# Side-chain substitutions in a minibinder against the ParE toxin

The target is the ParE toxin of the parDE type II toxin-antitoxin system from an unclassified Butyrivibrio.

Target sequence: MNVFEVKATTQAEEQIREIAYHISVTLQAPDAAAAMLDDLDEAFETISKNPERQFLVEEEPWHSEGVRKIKVKNYLVYFWIDIEHAAVQVTGVCYAKRDQKKFLSKMDLH

Starting binder sequence: PPPAADDDNYEYSRFTRERLRFFFIAILKEALMEVLRRRAAAGDDDDEDDEEEEEEDQTAERILEFLAKLAA

Folding the sequences together gives this model.
């Protein structure tokens, strides 16, 4: 099977919500929120089809845990491949310019 | 925070294109209500900042435009 079901942790869903809300309300830039939707749609489609082609996170323990990342324009999406369930589990969504080590230190894998 | 034991709903949900679209519609509706709430609060001030009001009006209009595209 070459297509994986895309799932997300509650933490990843809240990160998407927080970023999109912040862009729309605080930054008053709803066009950027629309761009975020397009970027995430592209990222989710890519990892559904070719999750194993995305680079592993270099930092431990995430590298050993099989956590991967994909960058689409302004965003990084972290995930791991759940082979047993034919799924990719999205564990984090953040701005690509954010301090990734700090972000990873707070990331839930399940 | 510990998950509930034997809960197959371990903070996981299926994402599809339509679920992501629905998710953003809900977020944008909430954002619109907040922008409009801020606009109404600013209107109570006799010396309101016209530049800030114009920005909020433009933001609300663009949110509405985006919501219309998603609903189509």
């Amino acid at each position: 099977m070459n297509v994986f079901e895309v799932k997300a942790t509650t933490q990843a869903e809240e990160q998407i919500r927080e970023i999109a809300y912040h862009i729309s309300v605080t930054l008053q830039a709803p066009d950027a929120a629309a761009a975020m939707l397009d970027d995430l749609d592209e990222a989710f489609e890519t990892i559904s089809k070719n999750p194993e082609r995305q680079f592993l996170v270099e930092e431990e323990p995430w590298h050993s845990e099989g956590v991967r990342k994909i960058k689409v324009k302004n965003y990084l999406v972290y995930f791991w491949i759940d082979i047993e369930h034919a799924a990719v589990q999205v564990t984090g969504v953040c701005y690509a310019k954010r301090d990734q080590k700090k972000f990873l230190s707070k990331m839930d894998l399940h | 925070p510990p998950p509930a034991a034997d809960d197959d709903n371990y903070e996981y949900s299926r994402f599809t294109r339509e679920r992501l679209r629905f998710f953003f519609i809900a977020i944008l509706k909430e954002a619109l209500m907040e922008v409009l709430r801020r606009r109404a609060a600013a209107g109570d001030d006799d010396d309101e900042d016209d530049e800030e009001e114009e920005e909020e009006d433009q933001t609300a209009e663009r949110i509405l435009e985006f919501l219309a595209k998603l609903a189509a």

All structures and effects on binding are computed, and none has been tested by experiment.

## 1. R14K/E34F/I63N

The predicted effect of R14K/E34F/I63N is negative, so the starting design remains the parent. There, binder Arg14 forms a salt bridge with target Glu5, binder Glu34 lies against target Tyr21 and Val25, and binder Ile63 meets target Pro30. The mutant cannot be placed reliably, and no single substitution can be blamed.

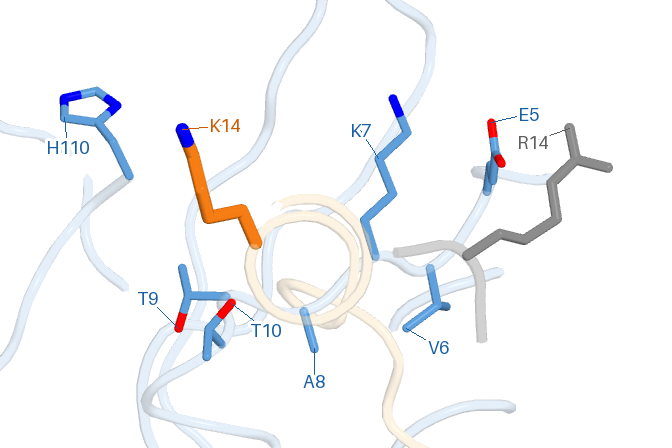
R14K overlaid on the parent's pose, with the old side chain gray, the new one orange and target residues, including Glu5 and Lys7, blue. The close-ups each come from a single predicted structure, whose polar contacts are dashed; the text follows the consensus of the predictions, so the two can differ.

## 2. F15M/F23M/I27V

With F15M/F23M/I27V, predicted affinity rises, and this mutant becomes the parent. In the binder's loop, Met15 keeps the backbone hydrogen bond to target Val6 and trades target Ile16 for Lys7 and Ala8. In the first helix, Met23 retains target Glu13, Ile16 and Arg17, while Val27 keeps target Arg17 and Tyr21 but leaves Ala20. The pose shifts, so smaller hydrophobic side chains may seat the binder better, although their contributions cannot be separated.

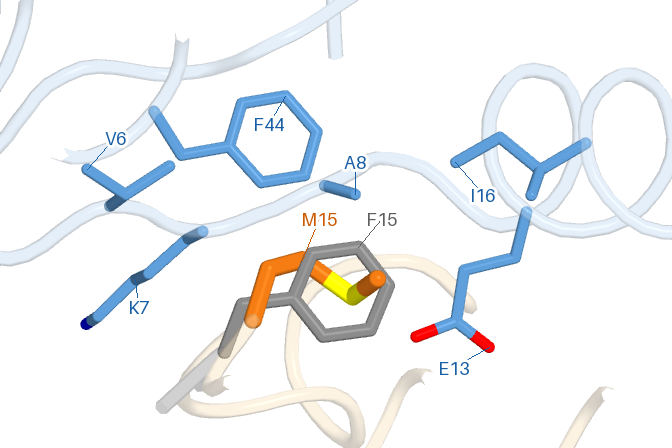
F15M among target Val6, Lys7, Ala8, Glu13, Ile16 and Phe44.

## 3. Y12N/L20N/M23Y

Y12N/L20N/M23Y is expected to hurt considerably and yields no dependable pose. The parent's Tyr12 only grazes the target, whereas its Leu20 rests against target Asp41 and Phe44. A polar asparagine probably suits that aromatic ring poorly, and binder Tyr23 may bring an unwelcome hydroxyl toward target Ile16.

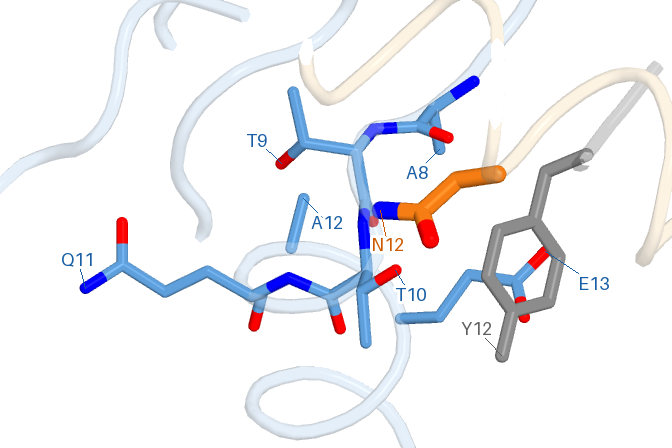
Y12N on the parent's pose, near target Ala8, Thr9 and Thr10.

## 4. R14A/R17Y/M23R

Predicted affinity falls sharply with R14A/R17Y/M23R, and the binder's placement becomes uncertain. Binder Arg14 and Arg17 supply the parent's salt bridges to target Glu5 and Asp41, which neither replacement can form. Binder Arg23 would also put a positive charge near target Ile16 and Arg17. Any of these changes could contribute.

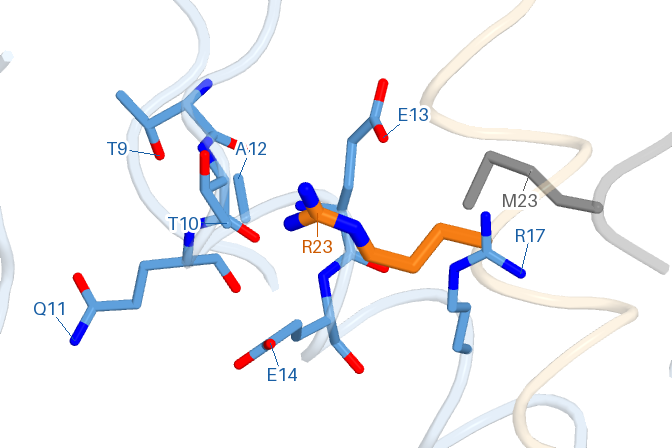
M23R on the parent's pose, near target Glu13, Glu14 and Arg17.

## 5. T16S/R19I/I63V

T16S/R19I/I63V is predicted to diminish binding greatly, leaving no reliable complex. Binder Arg19 pairs with target Glu13 despite lying near target Arg17, and isoleucine removes both attraction and repulsion. Binder Thr16 and Ile63 make only marginal contact in the parent, so the size of the loss is not well explained.

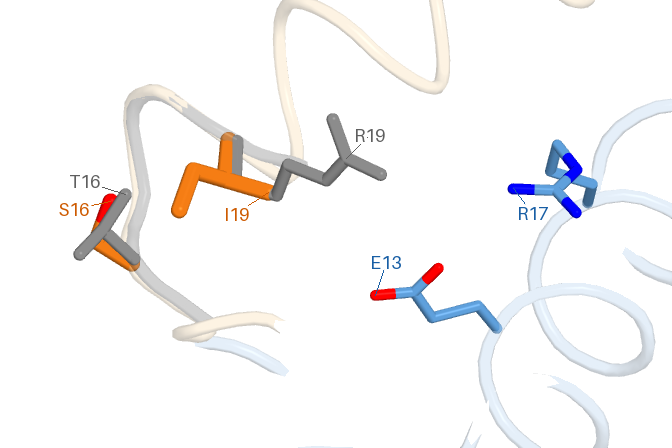
R19I and T16S with target Glu13 and Arg17.

## 6. M15L/L20K

The predicted effect of M15L/L20K is strongly negative, and the pose is unresolved. Leucine keeps binder position 15 hydrophobic, though it adds a branch. Lysine at position 20 could in principle pair with target Asp41, but its charge would also lie beside target Phe44, plausibly the greater disturbance.

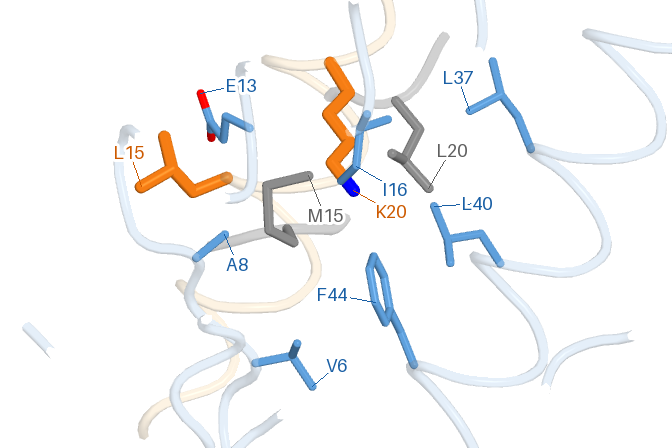
M15L and L20K on the parent's pose, with target Val6, Ile16, Leu40 and Phe44.

## 7. F24Q/T59Y

F24Q/T59Y is expected to hurt. Binder Phe24 covers target Pro30, Ala33, Ala34 and Leu37, of which glutamine retains only Ala34 and Leu37. In the binder's second helix, Tyr59 hydrogen-bonds to the backbone of target Ser24, replacing threonine's bond to target Gln28. Binder Arg62 gains a bond to the Gln28 backbone, but these polar gains apparently fail to repay the lost nonpolar contact.

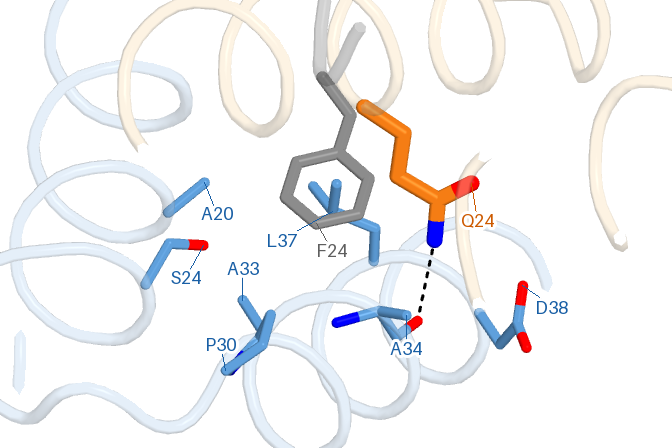
F24Q facing target Pro30, Ala33, Ala34 and Leu37.

## 8. R14F/M15I

R14F/M15I leaves predicted affinity about the same, and the parent is retained. Binder Phe14 lies along target Glu5 and Lys7 without a salt bridge, while binder Ile15 preserves the backbone bond to target Val6. Binder Leu20 gains target Leu37 and Leu40, and binder Phe24 exchanges some contacts for target Ile16. The Glu5 salt bridge seems dispensable, at least in this combination.

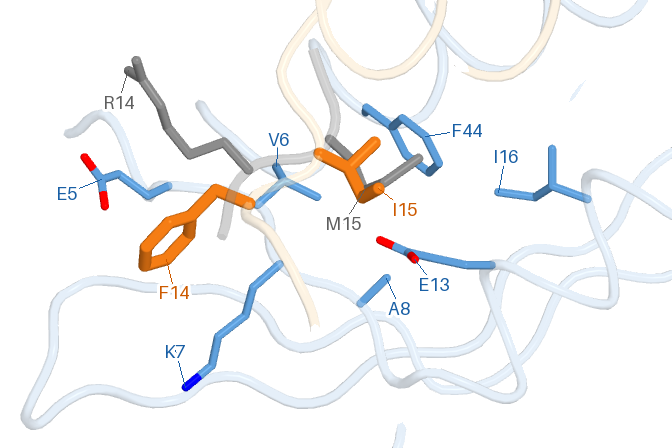
M15I and R14F beside target Glu5, Val6, Lys7 and Phe44.

## 9. Y12R/M15V/I63G

Predicted affinity falls steeply for Y12R/M15V/I63G, which has no trustworthy pose. Valine may be too short to match the reach of binder Met15 toward target Phe44, and glycine at position 63 may weaken the second helix. Binder Arg12 would also add a like charge near target Lys7.

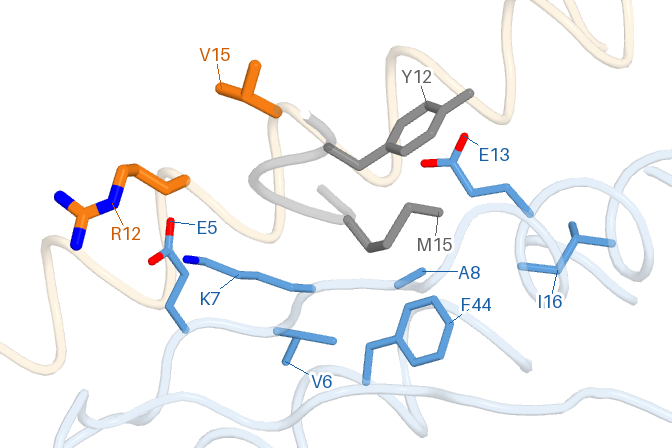
Y12R and M15V on the parent's pose, with target Val6, Lys7, Ala8 and Phe44.

## 10. P2I/L20Q

P2I/L20Q is predicted to diminish binding severely, and the binder no longer docks convincingly. Because binder Pro2 makes no lasting contact with the target, L20Q is the likelier cause. Like asparagine and lysine before it, glutamine offers a polar group where leucine gives target Phe44 a hydrocarbon partner.

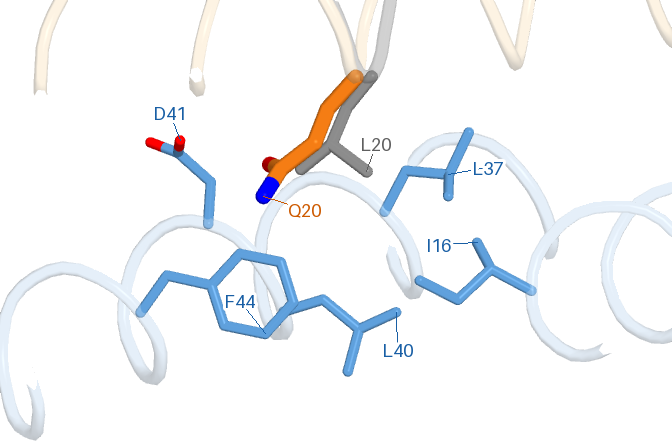
L20Q among target Ile16, Leu37, Leu40, Asp41 and Phe44.

## 11. Y12E/R17S/L20Y

Y12E/R17S/L20Y has a large negative predicted effect, with no settled binding mode. Serine cannot reproduce the salt bridge from binder Arg17 to target Asp41, and tyrosine may be too bulky or polar for the site of binder Leu20. Both act on the same target helix, though a contribution from Y12E cannot be excluded.

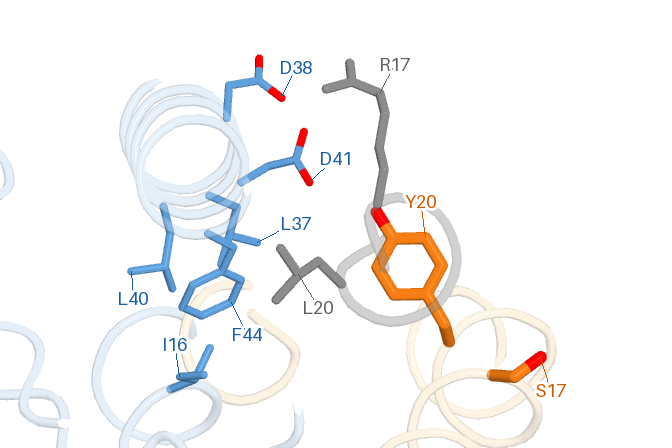
L20Y and R17S on the parent's pose, facing target Leu37, Asp38, Asp41 and Phe44.

## 12. Y12I/F66E/A68R

Y12I/F66E/A68R is predicted to boost binding and becomes the parent. Binder Ile12 and Arg68 make no persistent target contact, and Glu66 meets the same target residues as phenylalanine: Pro30, Asp31 and Ala34. These contacts do not explain the gain. It may arise from a shift in pose that brings binder Leu20 onto target Leu37 and Leu40, and binder Phe24 onto target Ile16, although similar contacts bring no benefit in mutant 8.

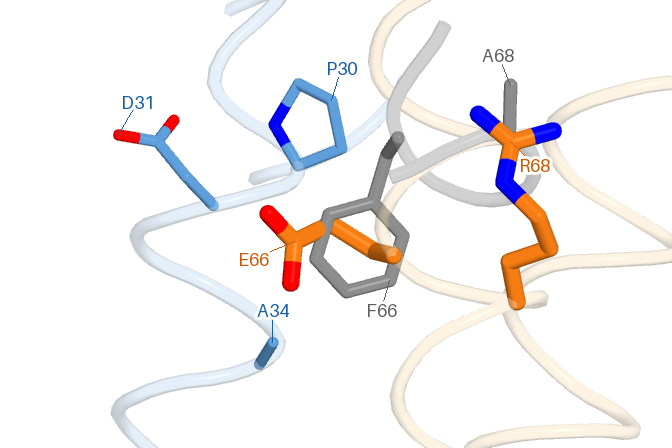
F66E and A68R with target Pro30, Asp31 and Ala34.

## 13. A31L/E66H/L70N

A31L/E66H/L70N is expected to hurt badly, and its placement is unreliable. Binder Ala31 sits just within reach of target Tyr21, Ser24 and Val25, where leucine might crowd the interface. Binder His66 would alter the contact with target Pro30 and Asp31, while Asn70 removes a hydrophobic group near target Leu37. The cause remains ambiguous.

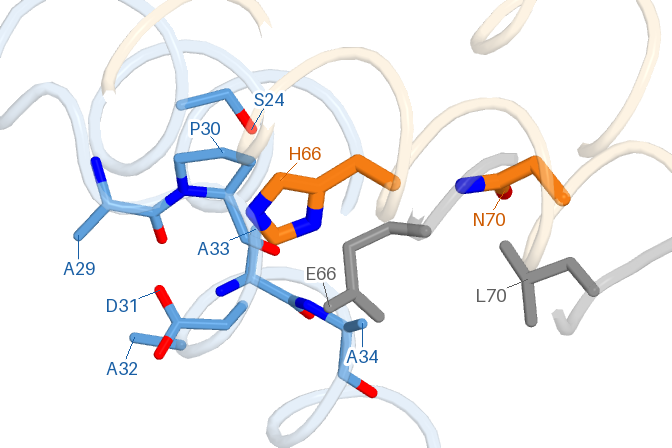
E66H and L70N on the parent's pose, near target Pro30, Asp31 and Ala34.

## 14. E30V/E55D

The predicted effect of E30V/E55D is neutral, and neither substitution is kept. Binder Val30 leans on target Tyr21 as glutamate does, suggesting that this contact needs no charge. Binder Asp55, like Glu55, only skims target Gln28.

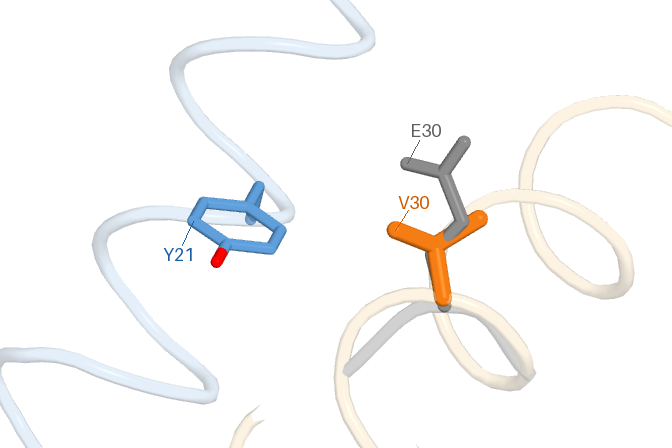
E30V beside target Tyr21.

## 15. S13G/R19H/E34K

Predicted affinity is essentially unchanged by S13G/R19H/E34K, so the parent stands. Binder Gly13 makes a backbone hydrogen bond with target Ala8, and binder His19 replaces the salt bridge to target Glu13 with a hydrogen bond. Binder Lys34 still lies against target Tyr21 and Val25 despite the reversed charge, perhaps because the contact uses the side chain's aliphatic stem.

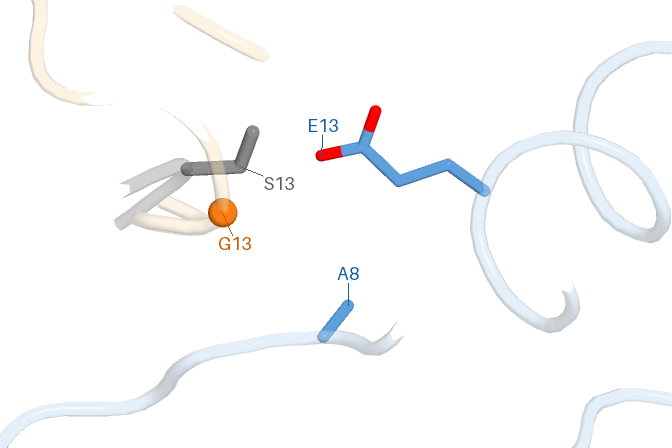
S13G with target Ala8 and Glu13.

## 16. L28F/E55Q

L28F/E55Q is expected to help, and both substitutions are carried forward. Binder Leu28 hardly reaches the target, whereas phenylalanine spreads over target Ser24, Pro30, Ala33 and Ala34. Binder Gln55 turns a glancing contact with target Gln28 into a hydrogen bond. The ring's coverage of a largely nonpolar patch, the new bond, or both may account for the gain, even as binder Phe24 loses target Leu40.

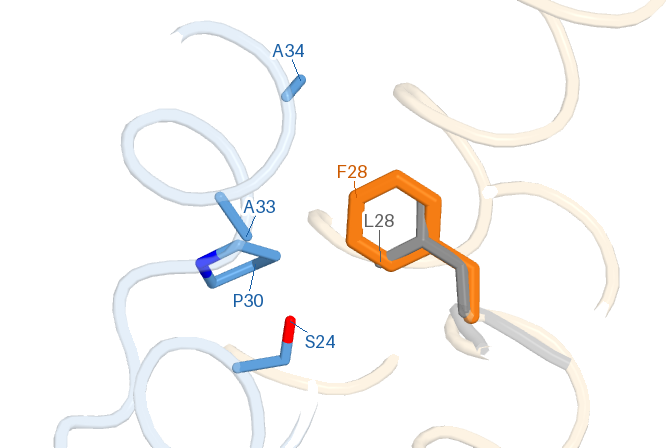
L28F against target Ser24, Pro30, Ala33 and Ala34.

## 17. N9E/I63L/E65R

N9E/I63L/E65R makes no appreciable difference to predicted binding and is not adopted. Binder positions 9 and 65 stay clear of the target, and Leu63 preserves the contact with target Pro30. Binder Phe28 loses that proline and Gln55 loses its hydrogen bond, suggesting that neither interaction is essential.

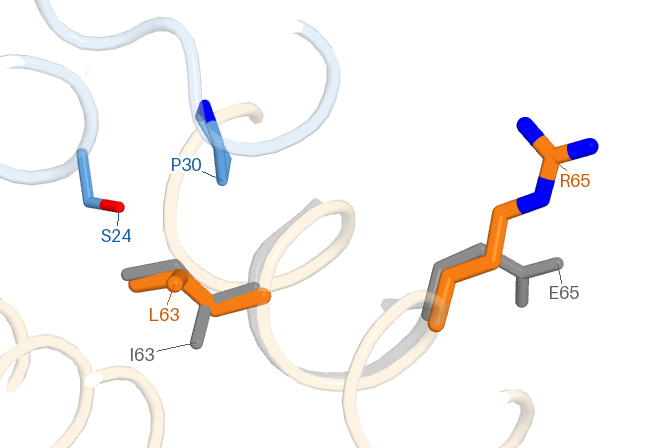
I63L and E65R with target Ser24 and Pro30.

## 18. R14Q/F24M/R38Y

With R14Q/F24M/R38Y, predicted affinity falls markedly. Binder Met24 keeps target Ala20, Ala33 and Leu37 but loses the ring's contacts with Ile16 and Met36. Binder Gln14 gives up the salt bridge to target Glu5, and position 38 remains peripheral. Since mutant 8 tolerates losing that bridge, F24M is the leading suspect.

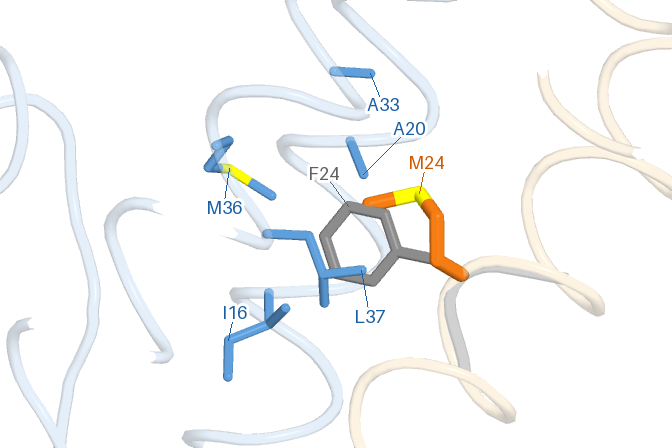
F24M among target Ile16, Ala20, Ala33, Met36 and Leu37.

## 19. E11Q/R17Y/R21V

E11Q/R17Y/R21V is predicted to diminish binding substantially and gives no credible pose. In the parent, binder Arg17 forms salt bridges with target Asp38 and Asp41, whereas binder Glu11 and Arg21 have little or no contact. Losing the charge at position 17 is the simplest reading, consistent with mutants 4 and 11.

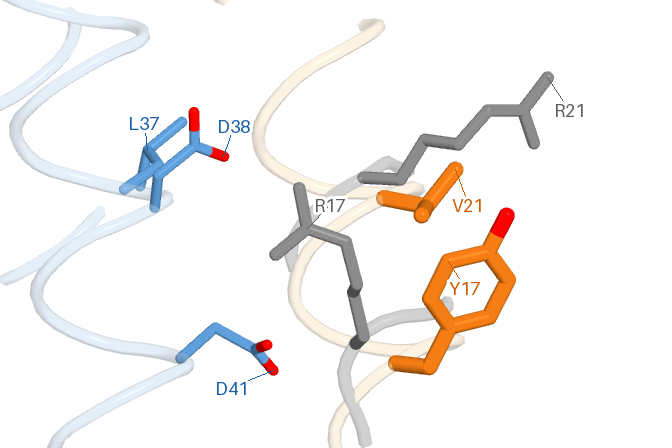
R17Y and R21V facing target Leu37, Asp38 and Asp41.

## The final design and what the target favors

The best design is mutant 16, which carries Y12I/F15M/F23M/I27V/L28F/E55Q/F66E/A68R. Its interface is modeled with confidence, and its predicted binding is far better than that of the starting design.

Final binder sequence: PPPAADDDNYEISRMTRERLRFMFIAVFKEALMEVLRRRAAAGDDDDEDDEEEEQEDQTAERILEELRKLAA

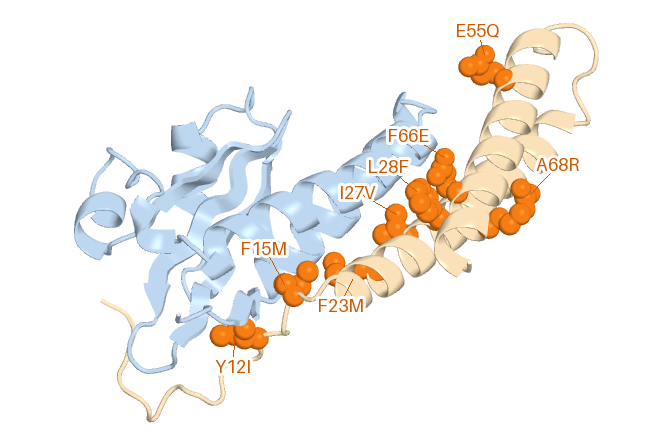
The final complex, with the target pale blue, the binder pale orange and side chains that differ from the start as orange spheres.

The predictions favor a hydrophobic face on the binder's first helix. Leu20 meets target Leu37, Leu40 and Phe44; Phe24 spans target Ile16, Ala20, Ala33, Met36 and Leu37; and Phe28 extends the aromatic cover toward target Pro30 and Ala34. Moderately sized nonpolar residues suit binder positions 15, 23 and 27. Around this core, binder Arg17 complements target Asp38 and Asp41, while the backbone of binder Ser13 and Met15 pairs with the target strand at Ala8 and Val6. On the second helix, isoleucine or leucine at position 63 suits target Pro30.

The predictions disfavor polar or bulky replacements for binder Leu20, loss of the ring at 24 or the charge at 17, tyrosine or arginine at 23, and smaller or polar residues at 63. Binder positions 14, 30 and 34 appear more permissive, each accepting a change of charge in at least one mutant. Because every mutant combines substitutions, these preferences are inferences, best supported where the same pattern recurs, as at positions 17, 20 and 24.